# A nanobody interface with a DUF2969 protein

The target is a DUF2969 domain-containing protein from Lactobacillaceae.

Target sequence: MSKKKQNIDVNLDEKKNSKGEVVQTLKIGSELIGEITTKESGMVADYRHKKTFPVKTVDEGIQMLISEYNLHH

Starting nanobody, numbered sequentially along the chain: DVQLVESGGGLVQAGGSLRLSCAASGFTLDDYDVYWGRQAPGKGREWVSGILKVMDTRAYASSVKGRFTISRDNAKNTLYLQMNNLKPEDTALYYCVKSRGSDGSPLTLDDRYNYWGQGTQVTVSS

Co-folded model of the target and the binder:
Amino acid sequence: MSKKKQNIDVNLDEKKNSKGEVVQTLKIGSELIGEITTKESGMVADYRHKKTFPVKTVDEGIQMLISEYNLHH
Amino acid sequence: DVQLVESGGGLVQAGGSLRLSCAASGFTLDDYDVYWGRQAPGKGREWVSGILKVMDTRAYASSVKGRFTISRDNAKNTLYLQMNNLKPEDTALYYCVKSRGSDGSPLTLDDRYNYWGQGTQVTVSS
Repeated sequence: MSKKKQNIDVNLDEKKNSKGEVVQTLKIGSELIGEITTKESGMVADYRHKKTFPVKTVDEGIQMLISEYNLHH
Repeated sequence: DVQLVESGGGLVQAGGSLRLSCAASGFTLDDYDVYWGRQAPGKGREWVSGILKVMDTRAYASSVKGRFTISRDNAKNTLYLQMNNLKPEDTALYYCVKSRGSDGSPLTLDDRYNYWGQGTQVTVSS
């Protein structure tokens, strides 16, 4: 059986950190997967405070975080 | 030309349901990140829910998770928002939003990155 694509439902909220930077928080269910922070120098995805990835878009950040989650959850 | 035409708003009692529609033309919904945003009187814009191109991800703000369901009908090029268990704090003008770029963009309500519809009013009475 082959499926090309599977829908994923996430909880995505926006906040500002203590530096005033915009942060998107990604959860699956009630589980925090990571954060995507928009800094002056660029966007960074942070998987559970363990690993970071420079990214160009929120979409790329979500992809990286979900990929890490699937590898380590 | 890109057009987004929202409909389905109205007056509803708390606990009730509404289904919003956004008819899109001038582009294919499946090629872009698409969102619902809202603005209550005297408040800033609030991101509500979106379908992101990445893995066809359906994303929800915590304030609506479990109550709202976003969906898309590609044959009709239409985006939907099913709103259940409505609360007075859901009262707002609801906007359909399309990202300008097809390769993904910041998930923001910034005019530089998005196209907006005119909105449809949802009013939830207690």

Every structure and binding effect described here is a computational prediction rather than a measurement.

## CDR2 and the neighbouring loops

The first step makes two replacements in the starting nanobody, which serves as the reference: p.Asp33Lys in CDR1 and p.Ala59Trp in CDR2. With these changes, affinity for the target will probably decrease. In the reference, binder Asp33 lies near the like charge of target Asp59, and binder Ala59 rests against target Leu12. The variant cannot be placed reliably, so its contacts are unknown. Lysine should suit an acidic neighbour, whereas tryptophan may be too large for the space beside Leu12, but their effects cannot be separated.

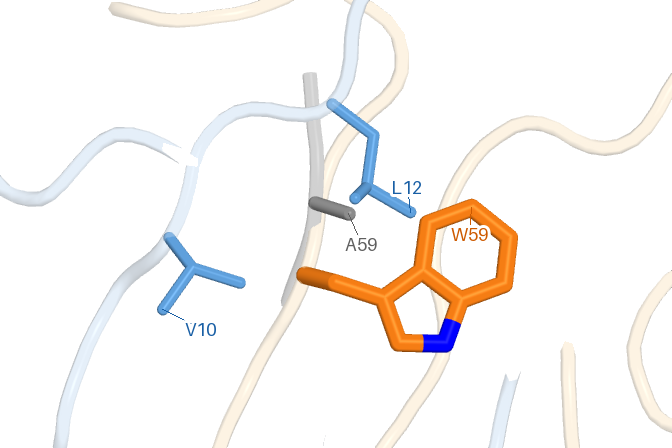
The p.Ala59Trp replacement beside target Val10 and Leu12, with the old side chain in gray, the new one in orange and target residues in blue. The close-ups each come from a single predicted structure, whose polar contacts are dashed; the text goes by what most predictions agree on, which may be fewer bonds.

In the second step, p.Met55Gly in CDR2 seems inconsequential for predicted binding. Binder Met55 lies against target Ile8 and Ile66, while glycine keeps no steady contact. Elsewhere, framework Trp47 gains a hydrogen bond to the backbone of target Leu12. The methionine appears dispensable despite its hydrophobic partners, and the reference is unchanged.

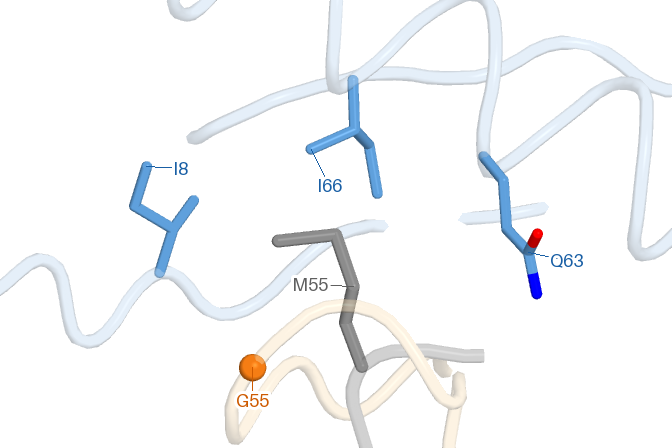
The p.Met55Gly replacement with target Ile8, Gln63 and Ile66.

With p.Ser99Ala in CDR3, the third step yields a binder predicted to match the reference. Neither serine nor alanine makes lasting contact with the target, which probably explains why losing the hydroxyl matters so little.

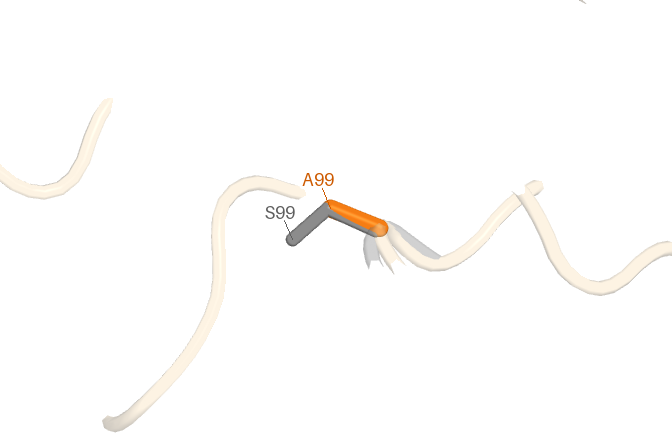
The p.Ser99Ala replacement, with the old binder laid onto the new pose and no target residue close enough to be drawn.

The fourth step, p.Leu52Val in CDR2, looks neutral for modelled binding. Binder Leu52 meets Ile62 on the target helix. Valine keeps that contact and also touches target Asp59, while the hydrogen bond from binder Trp47 to target Leu12 appears again. A shorter hydrophobic side chain seems adequate here, but offers no reason to change the reference.

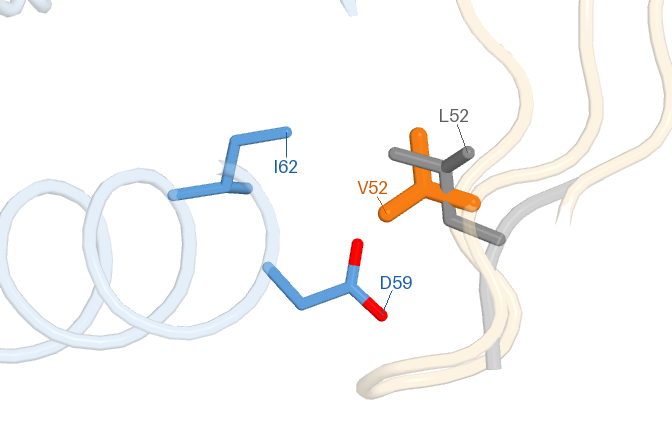
The p.Leu52Val replacement with target Asp59 and Ile62.

## The edge along the target strand

The fifth step combines p.Asp56Thr and p.Ala59Trp in CDR2 with p.Leu107Met in CDR3, and predicted binding is severely impaired. In the reference, binder Asp56 only grazes target Asn7 and Ile8. Binder Leu107 is more engaged, lying against target Leu12 and Val58 and forming a backbone hydrogen bond to Gln24. No dependable pose emerges for the variant. Tryptophan at binder position 59 is again a suspect, although disturbing Leu107 could also contribute.

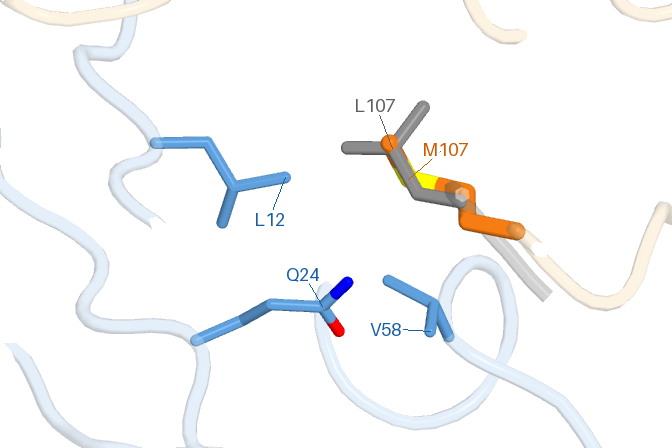
The p.Leu107Met replacement with target Leu12, Gln24 and Val58.

If p.Arg58Ile and p.Ala59Tyr are introduced together, as in the sixth step, affinity is expected to fall sharply. Binder Arg58 touches target Asn7 and Asp9, forms a salt bridge with Asp9, and pairs its backbone with those of Ile8 and Val10. Framework Tyr60 continues this pairing with target Val10 and Leu12, so binder Ala59 sits within a strand-like junction between the proteins. Isoleucine cannot form the salt bridge, and tyrosine may crowd the junction. The variant's position is too uncertain to confirm either explanation.

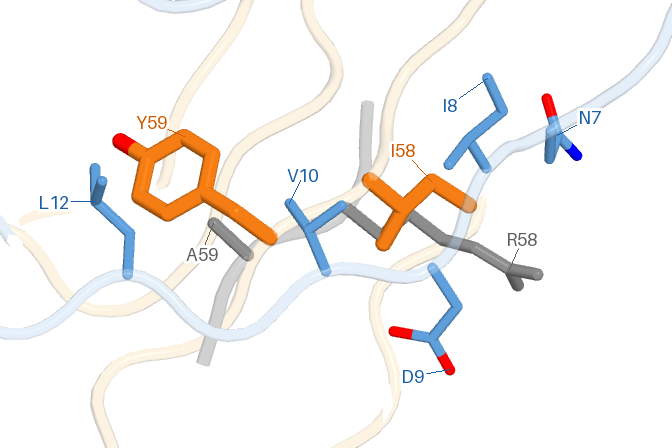
The p.Arg58Ile and p.Ala59Tyr replacements with target Asn7, Ile8, Asp9, Val10 and Leu12.

In the seventh step, the combination of p.Arg58Lys, p.Ala59Thr and the CDR3 replacement p.Gly104Gln seems highly unfavorable to predicted binding. Binder Gly104 only brushes target Thr57 and Asp59 in the reference, and the variant again has no reliable placement. Lysine retains the positive charge that complements target Asp9, so charge at binder position 58 is not enough to protect this combination. Even the modest branching of threonine may be awkward beside target Leu12, though the other replacements could share the blame.

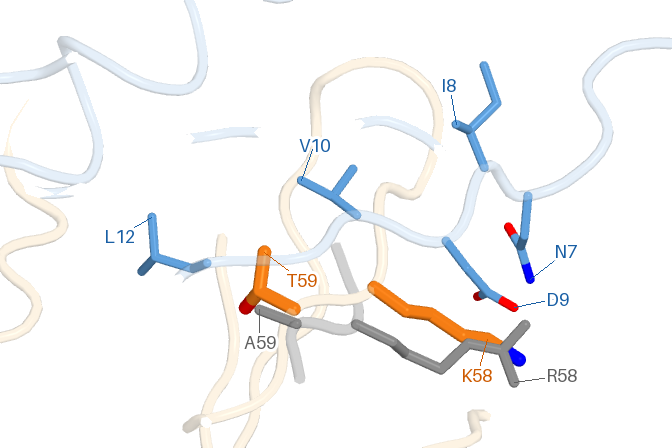
The p.Arg58Lys and p.Ala59Thr replacements with target Asn7, Ile8, Asp9, Val10 and Leu12.

With p.Asp33Ile and p.Arg58Leu in place, the binder of the eighth step is predicted to equal the reference. Ile33 touches target Asp59 without the former repulsion. Leu58 gives up the salt bridge and the contact with target Asn7, but still lies against Asp9 and pairs with the backbones of Ile8 and Val10. Binder Lys65 now meets target Asp9, Lys53 makes a backbone hydrogen bond to target Asp59, and Trp47 bonds to the backbone of target Leu12. Gains may offset losses, yet the salt bridge appears expendable in this setting, which turns suspicion for the preceding two steps toward binder position 59.

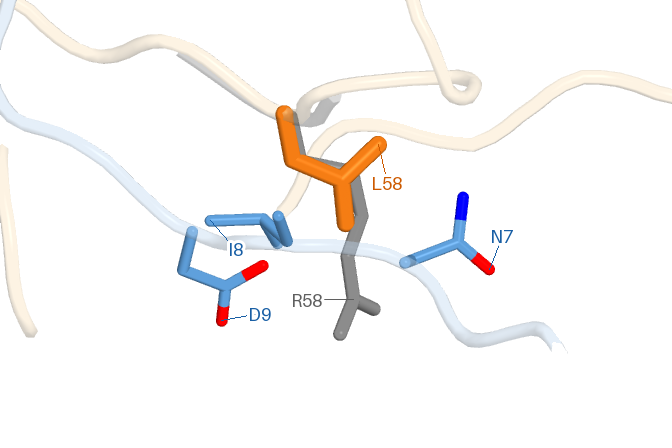
The p.Arg58Leu replacement with target Asn7, Ile8 and Asp9.

The ninth step, p.Asp33Leu with p.Ala59Thr, appears to hurt modelled binding. Leucine removes the charge near target Asp59 and threonine enlarges the side chain facing target Leu12, but no trustworthy pose shows the consequences. Since the similar isoleucine is tolerated at position 33, threonine is the likelier cause. Every variant that replaces binder Ala59 has fallen below the reference, which suggests a tight space, although that position is never changed alone.

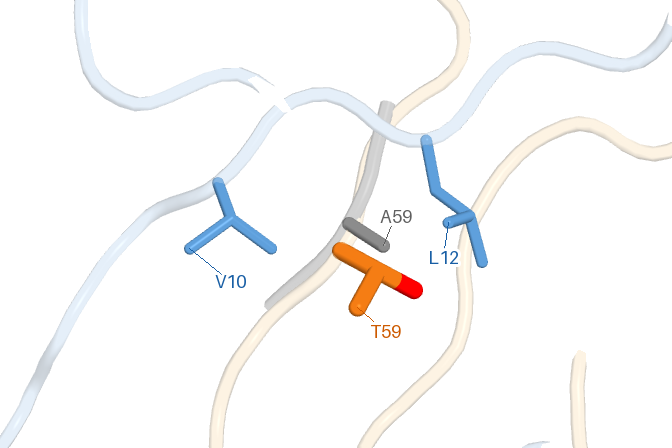
The p.Ala59Thr replacement with target Val10 and Leu12.

## The face toward the target helix and its rim

Under p.Asp33Ala, p.Leu52Ile and p.Asp103Glu, the tenth step, predicted binding is preserved. Binder Ala33 sheds the unfavorable charge but makes no steady contact. Ile52 keeps the contact with target Ile62 and adds one with Asp59, much as valine does. In CDR3, Glu103 loses the faint contact of aspartate with target Thr57. Simply removing the charge at position 33 brings no evident benefit in this combination.

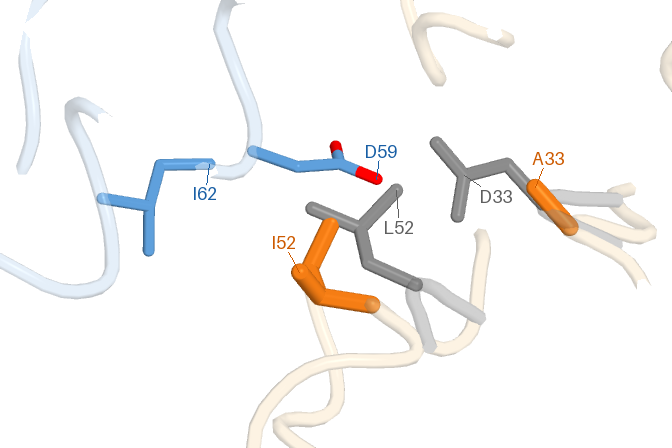
The p.Leu52Ile and p.Asp33Ala replacements with target Asp59 and Ile62.

With p.Asp56Trp, the eleventh step, affinity will probably stay where it is. Binder Asp56 skims target Asn7 and Ile8, and the much larger tryptophan skims only Asn7. The position seems to lie on the rim, where an aromatic ring finds little surface to cover.

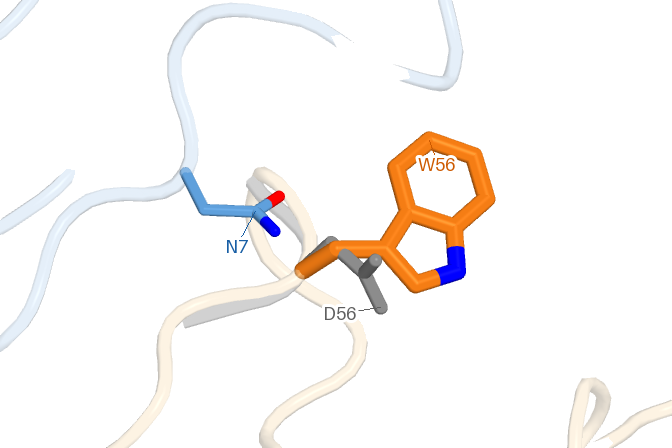
The p.Asp56Trp replacement near target Asn7, with the old binder laid onto the new pose.

In the twelfth step, p.Asp33His together with the CDR2 replacement p.Val54Ile seems to make no real difference to predicted binding. Binder His33 touches target Asp59 and forms a hydrogen bond with it. Ile54 keeps valine's contact with target Gln63 but exchanges Ile62 for Asp59. Elsewhere, binder Lys53 gains a backbone hydrogen bond to target Asp59, binder Thr57 meets target Ile8, and binder Thr108 bonds to target Glu14. The contacts do not explain why these additions yield no gain, and the starting nanobody remains the reference.

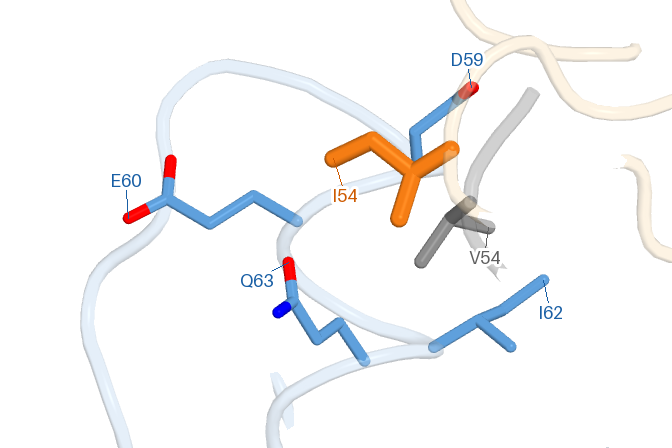
The p.Val54Ile replacement with target Asp59, Glu60, Ile62 and Gln63.

## CDR3 and the surface around target Val58

With p.Met55Gly, p.Leu107Gly and p.Thr108Leu in place, the binder of the thirteenth step is predicted to outperform the reference. Gly55 again relinquishes target Ile8 and Ile66. Gly107 gives up the leucine's contacts and only grazes target Glu14 and Gln24. Position 108, previously without steady contact, takes over: its leucine lies against target Leu12, Gln24 and Val58 and forms a backbone hydrogen bond to Glu14. Binder Arg58 loses its backbone bond to target Ile8.

In effect, the leucine has moved one place along CDR3, and the flexible glycine before it may help it settle on the hydrophobic patch. Because p.Met55Gly is neutral alone, the CDR3 pair is the more plausible source of the gain, but neither member is isolated. All three replacements are carried into the new reference.

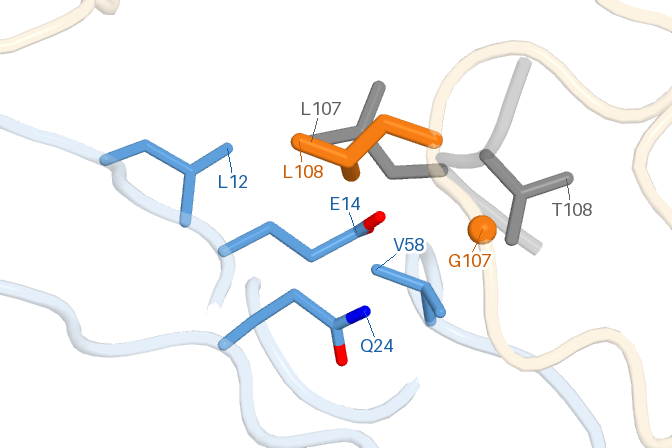
The p.Thr108Leu and p.Leu107Gly replacements with target Leu12, Glu14, Gln24 and Val58.

The fourteenth step, p.Asp33Ser with p.Ser105Met, appears to help modelled binding. Binder Ser33 offers a hydrogen bond to target Asp59 in place of a repelling charge. In CDR3, Ser105 has only marginal contact with target Thr38, Met43 and Val58, whereas Met105 pairs its backbone with that of Val58 and makes a backbone hydrogen bond to Asp59. Binder Trp47 gains its bond to target Leu12, while backbone hydrogen bonds from binder Tyr60 to target Asn11 and from Leu108 to target Glu14 disappear. Both replacements enter the reference, although this step cannot apportion the credit.

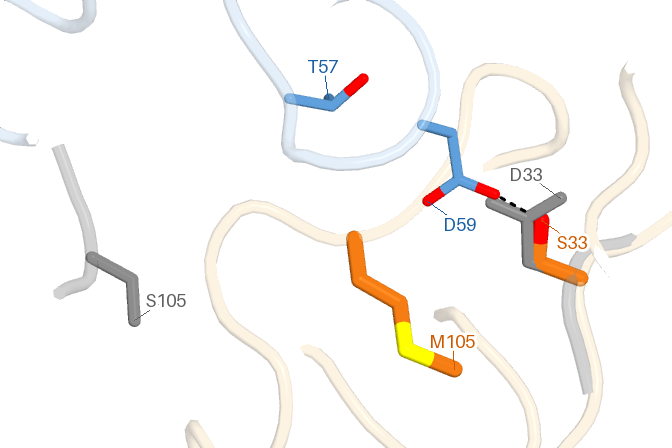
The p.Ser105Met and p.Asp33Ser replacements with target Thr57 and Asp59, the old binder laid onto the new pose.

Under p.Met105Ser, the reversion made in the fifteenth step, predicted binding is improved. Serine keeps the backbone hydrogen bonds to target Val58 and Asp59, so these do not require methionine. Binder Leu108 loses contact with target Leu12 and Glu14, and the contacts leave the gain unexplained.

This design becomes the reference. It differs from that of the thirteenth step only by p.Asp33Ser, which isolates that replacement as favorable in this background. Perhaps a small hydrogen-bonding side chain both suits target Asp59 and lets CDR3 approach the helix. That would fit the absence of a gain with alanine, isoleucine or the bulkier histidine, although those appear alongside other replacements and with the original CDR3 leucine.

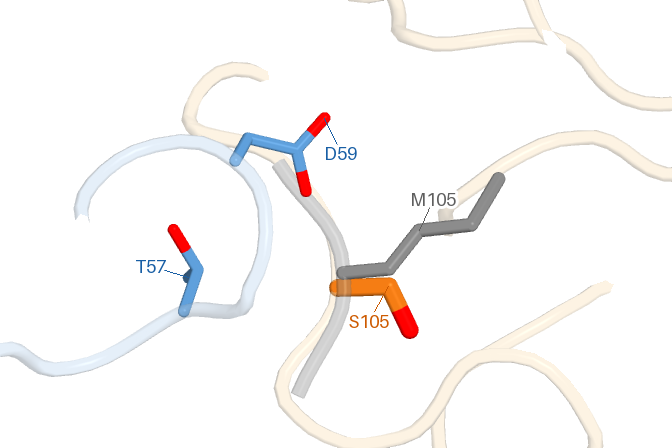
The p.Met105Ser replacement with target Thr57 and Asp59.

With p.Leu52Phe and p.Ser105Thr, the sixteenth step, affinity is expected to remain about the same. Binder Phe52 extends beyond target Ile62 to reach Leu12 and Asp59. Thr105 preserves the backbone bonds to target Val58 and Asp59, and binder Leu108 gains contact with target Gln24. The wider contact brings no apparent advantage, so neither replacement is kept.

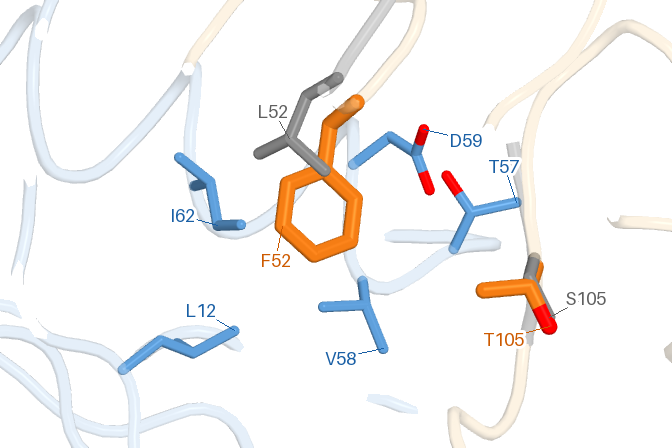
The p.Leu52Phe and p.Ser105Thr replacements with target Leu12, Thr57, Val58, Asp59 and Ile62.

## The interface as a whole

The best design is that of the fifteenth step, carrying p.Asp33Ser, p.Met55Gly, p.Leu107Gly and p.Thr108Leu. It is predicted to bind far better than the starting nanobody, with moderate confidence in the modelled interface.

Final sequence: DVQLVESGGGLVQAGGSLRLSCAASGFTLDDYSVYWGRQAPGKGREWVSGILKVGDTRAYASSVKGRFTISRDNAKNTLYLQMNNLKPEDTALYYCVKSRGSDGSPGLLDDRYNYWGQGTQVTVSS

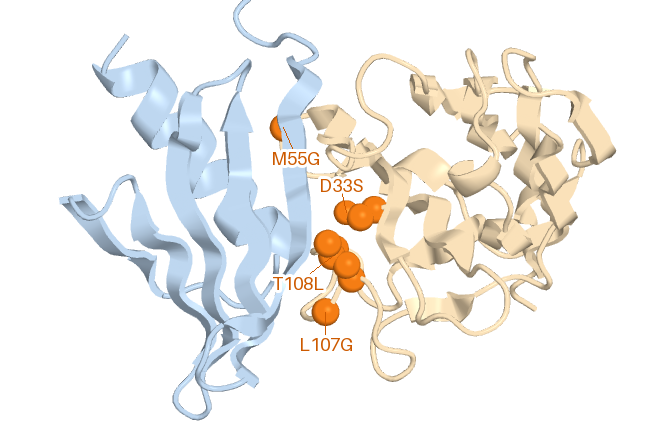
The whole final complex, with the target in pale blue, the binder in pale orange and side chains that differ from the start as orange spheres.

Along the target strand, the predictions favor keeping the backbone pairing of binder Arg58 and Tyr60 with target Ile8, Val10 and Leu12. Binder Trp47 and Ala59 flank target Leu12, Ser62 forms hydrogen bonds with target Asn11 and Asp13, and binder Thr57 covers target Ile8, Val10 and Ile66. Arginine at position 58 complements target Asp9, though leucine can be tolerated there. Position 59 is best left as alanine, since larger residues accompany every predicted loss.

At the target helix, the predictions favor a small, uncharged hydrogen-bonding residue, serine, at binder position 33, and disfavor an aspartate facing target Asp59. Position 52 accepts a range of hydrophobic side chains against target Ile62, while Val54 meets target Gln63. In CDR3, the preferred arrangement is glycine at 107 followed by leucine at 108 against target Val58. Position 105 binds through its backbone, with serine or threonine sufficient and methionine less favorable than serine. Extra bulk at binder positions 52, 55 and 56 shows no predicted benefit.